User: The target is MoaD, a molybdenum cofactor biosynthesis protein from Bacteroidota: MIKVKFTSALKQFFPDLIAQELEGASIKEIITSIESIYPGMQDYLLEEDGSLRKHVNIFVRDEMMVDRKTLSDTLNEGDEVLIFQALSGG
The starting design is a 63-residue minibinder: DKFREALESFRKKLRATGVLTDANIDRTVERIADILAGEPDAVEILRKIAAQLVEYLLEKKAQ

Computed backbone of the complex, before any changes:
Amino acid sequence: MIKVKFTSALKQFFPDLIAQELEGASIKEIITSIESIYPGMQDYLLEEDGSLRKHVNIFVRDEMMVDRKTLSDTLNEGDEVLIFQALSGG
Amino acid sequence: DKFREALESFRKKLRATGVLTDANIDRTVERIADILAGEPDAVEILRKIAAQLVEYLLEKKAQ
């Protein structure tokens, strides 16, 4: 299981968002698992081509993910993933 | 310029948490700078990124 955490910015759009333990061997698989719990989250995190949106950032084991295009960064049992976003405010 | 100053402030804040190695901090700052290059509100966005990441690292350290 992967420990997945979110920041308060995402909770504004998903008020029931809480830290999760999810299955997945890659960032792509984790996002798929998140979508099954929070419908609509995938569209919020990813572009239409499947790449990570510019305003979304993901840390794996306290290090920024590398492959924003195909989301192939691998995950191991017990890894911690932080997902957050930062947009300019109007 | 203001973006470069904001990046240095971000680097210093990350180092102050004591959680990340200097090498990790450097990679993180560089990757975020690349993502924000050319963004009209890069300084504001960077400051929001910094606040969220520093908060997370400090919470993790306290556990």
How does it sit?

Advisor: Mainly through its second and third helices. Helix 2 lies against the target's Phe59, Glu63, Met64 and Arg68, while helix 3 runs from the target's Glu80 and Leu82 past Phe84 toward Ser88. All structures and binding outcomes here are computed, not measured.

User: What does K48N/I49N do?

Advisor: Lys48 hydrogen-bonds to the target's Leu87 backbone, and Ile49 rests against its Phe84 and Ala86. The predicted effect is neutral, so the starting design remains the parent. Asn48 keeps the backbone bond, and Asn49 bonds to the target's Asn57 and His55 backbone, perhaps offsetting lost hydrophobic contact.

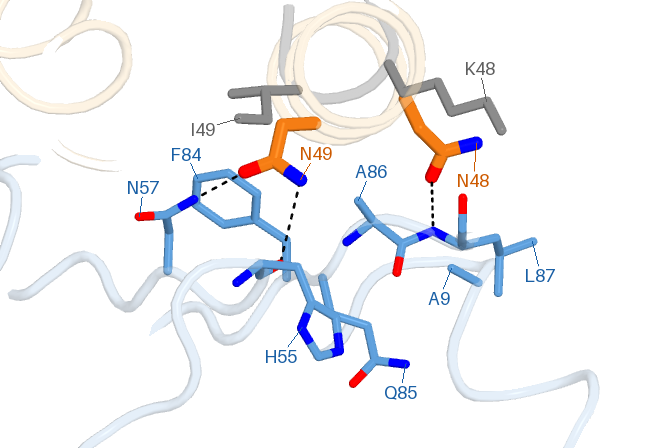
K48N/I49N near target His55, Asn57, Phe84 and Leu87, with old side chains gray, new ones orange and target residues blue. Here and below, any dashes link polar atoms that lie close in one sampled model; only those that persist from model to model count as bonds in the text.

User: And E44F?

Advisor: Glu44 contacts the target's Ser88 and bonds to its Gly89 backbone. Predicted binding is essentially unchanged, and the parent stays. Phe44 only grazes the target's tail, which seems to offer a ring no pocket.

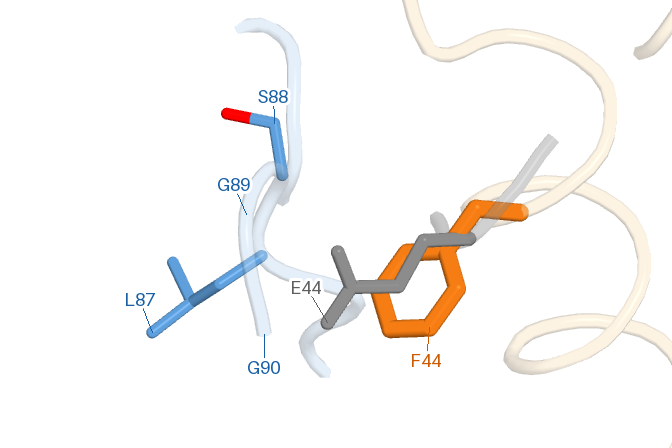
E44F beside target Leu87, Ser88 and Gly89.

User: What about L20N/I32L?

Advisor: Leu20 touches the target's Asp62, and Ile32 its Met64. This pair has a negative predicted effect and is dropped. Asn20 bonds to the Asp62 backbone and Leu32 still meets Met64, so the contacts don't explain the loss.

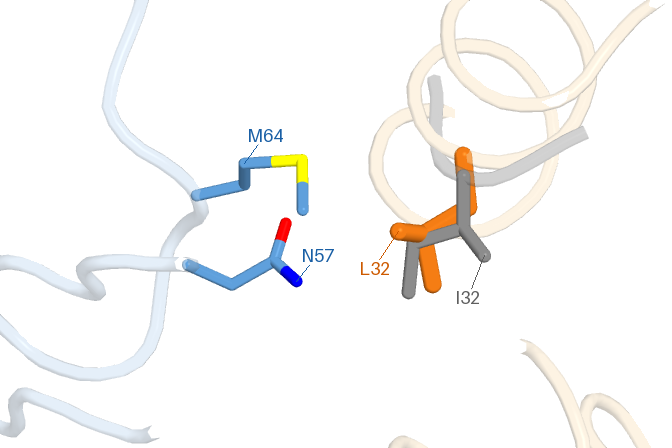
I32L with target Asn57 and Met64.

User: How does I49L fare?

Advisor: Ile49 sits against the target's Phe84 and Ala86. The predicted effect is positive, making this mutant the parent. Leu49 keeps both contacts and adds the target's Gln85. Branching farther from the backbone probably fits this surface better, and leucine also suits a helix.

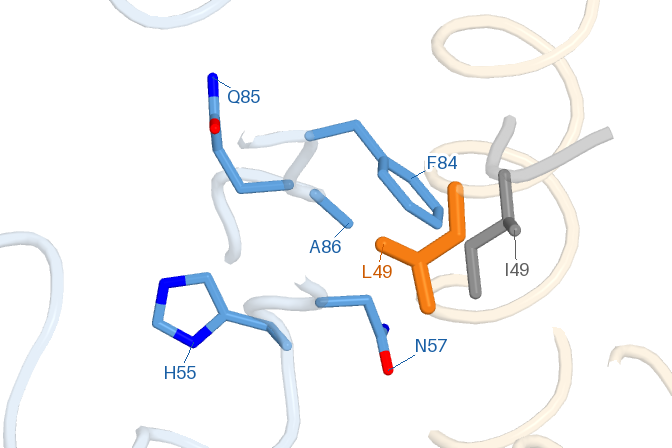
I49L among target Phe84, Gln85 and Ala86.

User: What happens with E39R/E55M?

Advisor: Glu39 forms a salt bridge with the target's Lys54, and in this parent Glu55 hydrogen-bonds to its Ser8. The predicted effect is negative, so neither mutation is kept. Neither new residue holds on to the target. Arginine brings a like charge near Lys54 and methionine is a poor hydrogen-bond partner, so either could be responsible.

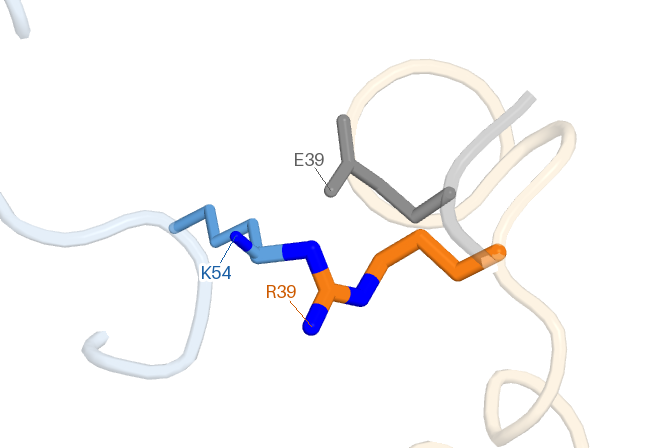
E39R near target Lys54.

User: And K48R/L53A?

Advisor: Lys48 meets the target's Ala86 and Leu87 backbone, while Leu53 nestles against its Phe59 and Phe84. The predicted effect is strongly negative, and the mutant is set aside. It cannot be placed reliably on the target. Alanine may leave a gap beside those rings, though Arg48 could contribute.

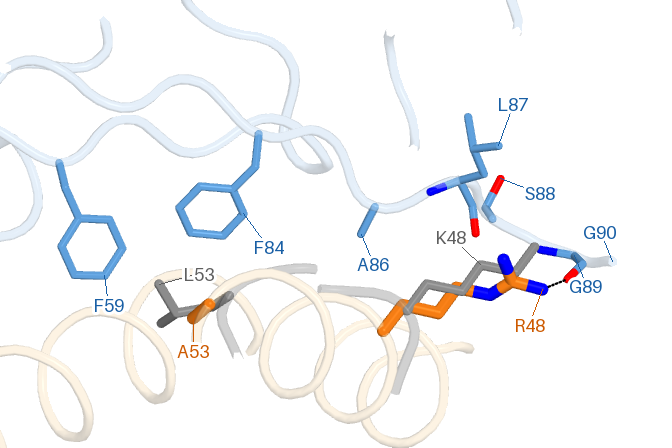
K48R/L53A with target Phe59, Phe84, Ala86 and Leu87.

User: What of D1S/I32Q?

Advisor: Asp1 has no lasting contact with the target, and Ile32 leans on its Met64. Here the predicted effect is positive, and both mutations carry forward. Ser1 stays off the interface, while Gln32 hydrogen-bonds to the target's Asn57. Pairing those amides is a plausible cause, although the mutation isn't tested alone.

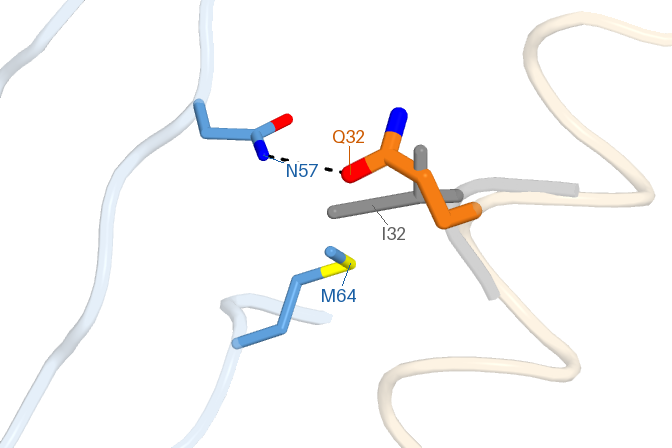
I32Q beside target Asn57 and Met64.

User: How about P40K/K48N?

Advisor: Pro40 lies in a loop off the interface, and Lys48 contacts the target's Ala86 and bonds to its Leu87 backbone. With a positive predicted effect, this becomes the parent. Asn48 makes the same contacts and Lys40 adds none, so the interface gives no clear reason, and neither mutation can take sole credit.

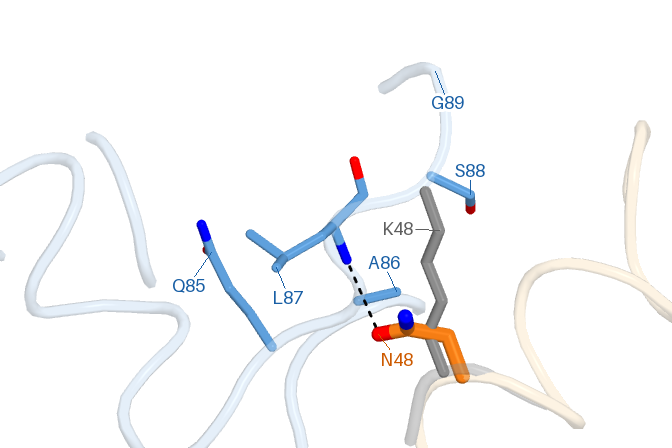
K48N near target Ala86, Leu87 and Ser88.

User: What does R31N do?

Advisor: Arg31 forms a salt bridge with the target's Glu63, lies against its Met64 and bonds to that residue's backbone. The predicted effect is strongly negative, so arginine stays. Asn31 still touches Met64 but loses both polar interactions, probably because it is short and uncharged. The binder's Asn24 also loses its bond to the target's Asp62 backbone.

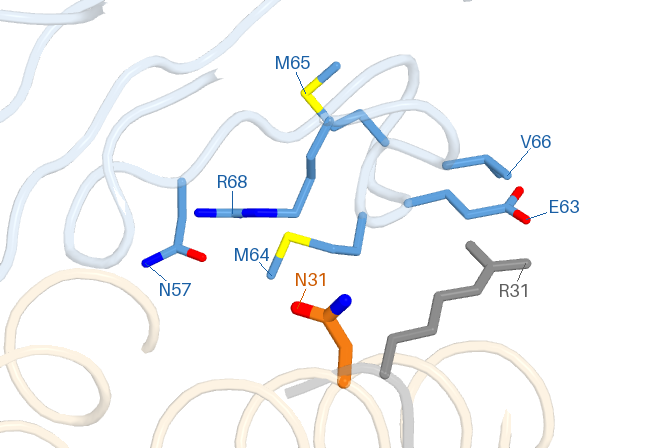
R31N with target Glu63 and Met64.

User: And E44F on this parent?

Advisor: Glu44 now just rests against the target's Ser88. The predicted effect is neutral, and the parent is retained. Phe44 merely brushes Ser88, again suggesting that this position contributes little.

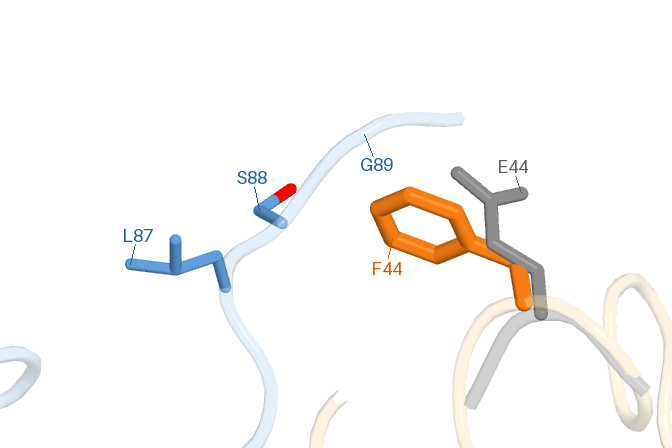
E44F near target Leu87, Ser88 and Gly89.

User: What about combining them as R31N/E44F?

Advisor: Arg31 engages the target's Glu63 and Met64, and Glu44 its Ser88. Together they give a large negative predicted effect and are discarded. Phe44 reaches the target's Gly89, but Asn31 lacks the salt bridge and backbone bond. The single mutants point to R31N as the cause.

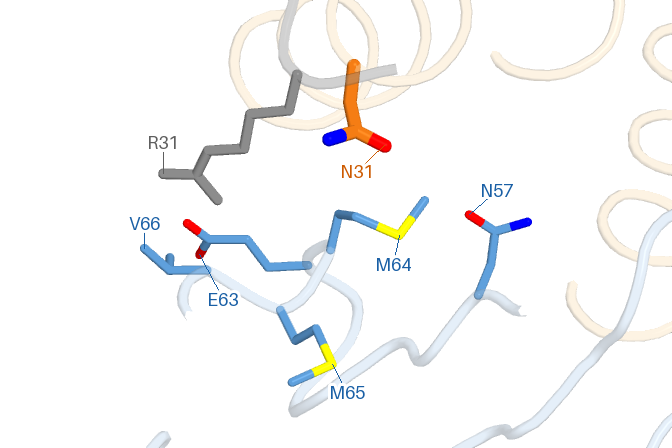
R31N, from R31N/E44F, beside target Glu63 and Met64.

User: And S9R/R31N?

Advisor: Ser9, in helix 1, sits off the interface, while Arg31 bonds to the target's Glu63 and Met64. The predicted effect is sharply negative, leaving the parent in place. Arg9 finds no partner on the target and Asn31 keeps only its touch on Met64, so an arginine elsewhere apparently doesn't compensate.

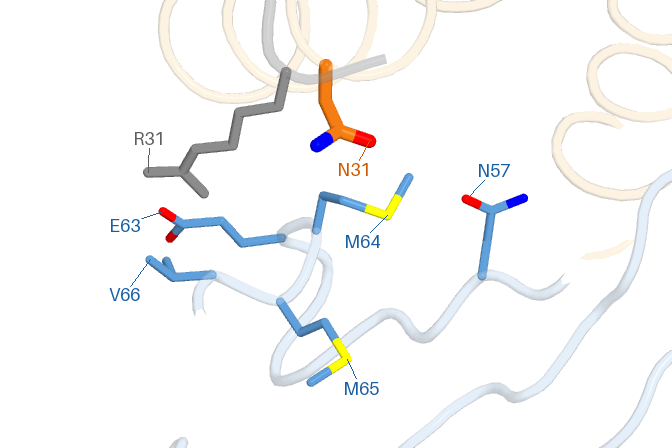
R31N, from S9R/R31N, near target Asn57, Glu63 and Met64.

User: How does T21S/R31N fare?

Advisor: Thr21 is a loop residue without a stable target contact, and Arg31 has the same bonds to Glu63 and Met64. This mutant's predicted effect is also strongly negative, and it is dropped. Ser21 adds no contact, and Asn31 again loses those bonds, the likely common cause.

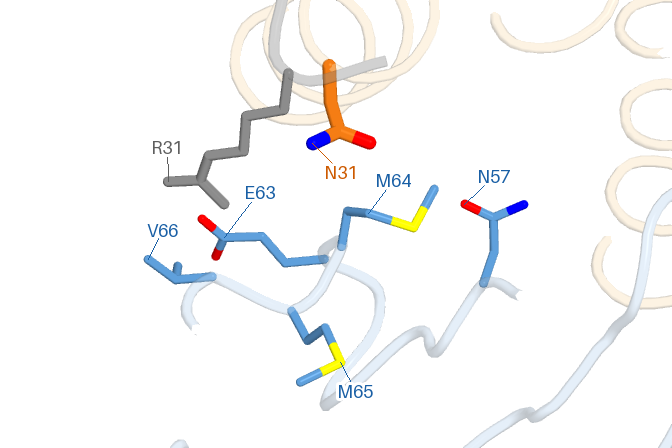
R31N, from T21S/R31N, with target Glu63, Met64 and Val66.

User: What happens with I35T/L57S?

Advisor: Ile35 lies against the target's Lys54 and Arg68, and Leu57 skims its Asp62. The predicted effect is heavily negative, so neither is kept. No trustworthy bound arrangement emerges. Both mutations shrink a hydrophobic side chain and make it polar, which might weaken the interface or the binder's own core.

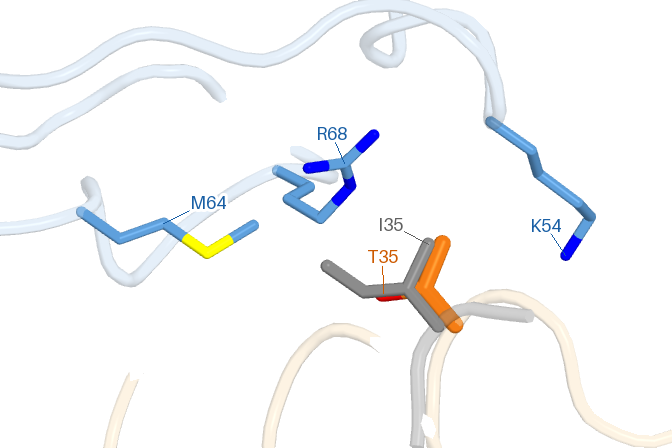
I35T near target Lys54, Met64 and Arg68.

User: And E30R?

Advisor: Glu30 is on helix 2 but doesn't engage the target. The predicted effect is negligible, and the parent stands. Arg30 makes no contact either, which probably explains why the charge reversal is tolerated.

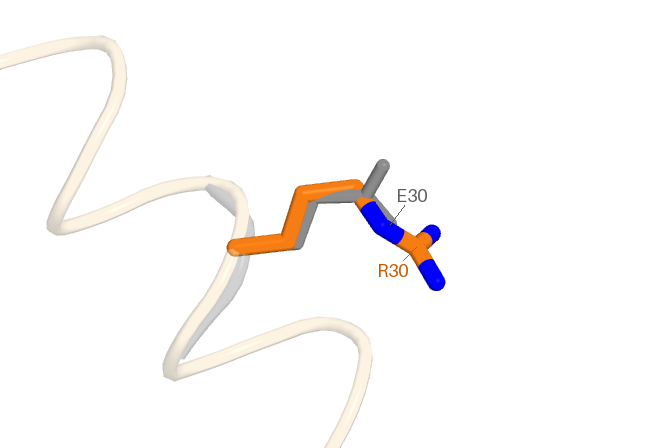
E30R, with no target residue close enough to draw.

User: What about L49F/L57E?

Advisor: Leu49 contacts the target's His55, Phe84, Gln85 and Ala86, and Leu57 lightly touches its Asp62. The predicted effect is strongly negative, and the parent is kept. Phe49 gains the target's Val56 and Asn57 but loses Gln85, and Glu57 makes no lasting contact. The binder's Leu53 leaves the target's Phe59, and its Tyr56 loses a bond to the target's Glu80. The ring may displace helix 3, or glutamate may disturb the binder's core or repel Asp62.

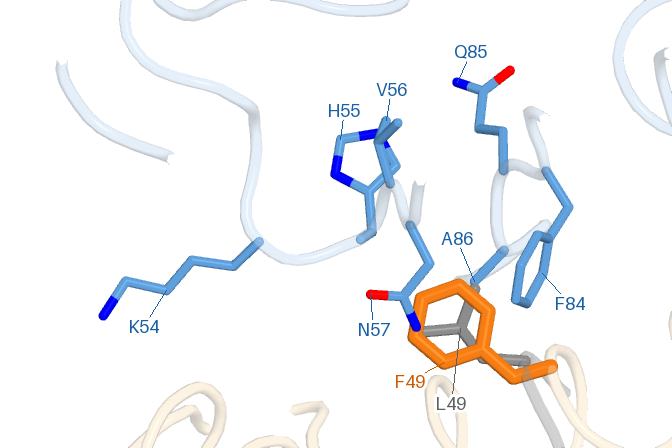
L49F among target His55, Val56, Asn57 and Phe84.

User: Which design is best overall, and what does this target want?

Advisor: The best carries D1S/I32Q/P40K/K48N/I49L, with a confidently modelled interface and far better predicted binding than the start: SKFREALESFRKKLRATGVLTDANIDRTVERQADILAGEKDAVEILRNLAAQLVEYLLEKKAQ

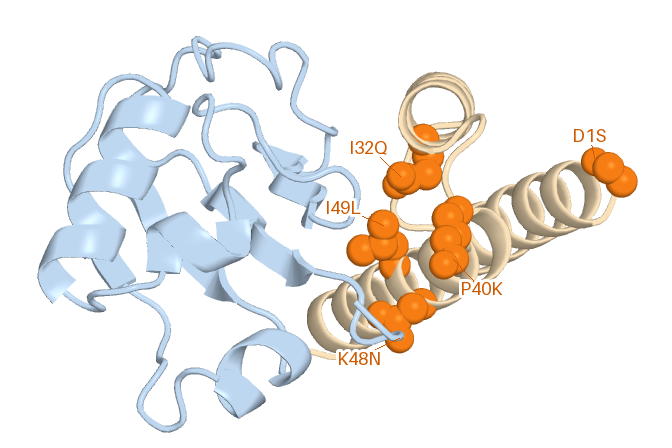
The final complex, with the target pale blue, the binder pale orange and side chains changed from the start as orange spheres.

The predictions favor a hydrophobic center ringed by matched polar groups. The binder's Leu49 and Leu53 cover the target's Phe84, Ala86 and Phe59, with leucine preferred to isoleucine at 49. Arg31 has the clearest support, offering length and positive charge to the target's Glu63 and Met64 backbone.

Evidence from paired mutations is less certain, but favors an amide at binder position 32 for the target's Asn57, an acid at 39 for its Lys54, and hydrophobic residues at 35 and 57. Asn48 suffices for the target's Leu87 backbone. The binder's Arg27, Gln52, Tyr56 and Lys60 also make polar contacts, but are never varied.

The predictions argue against asparagine at 31 and, more tentatively, against alanine at 53, phenylalanine at 49, arginine at 39 and polar residues at 35 or 57. Positions 30 and 44 tolerate the changes tried, with no predicted gain.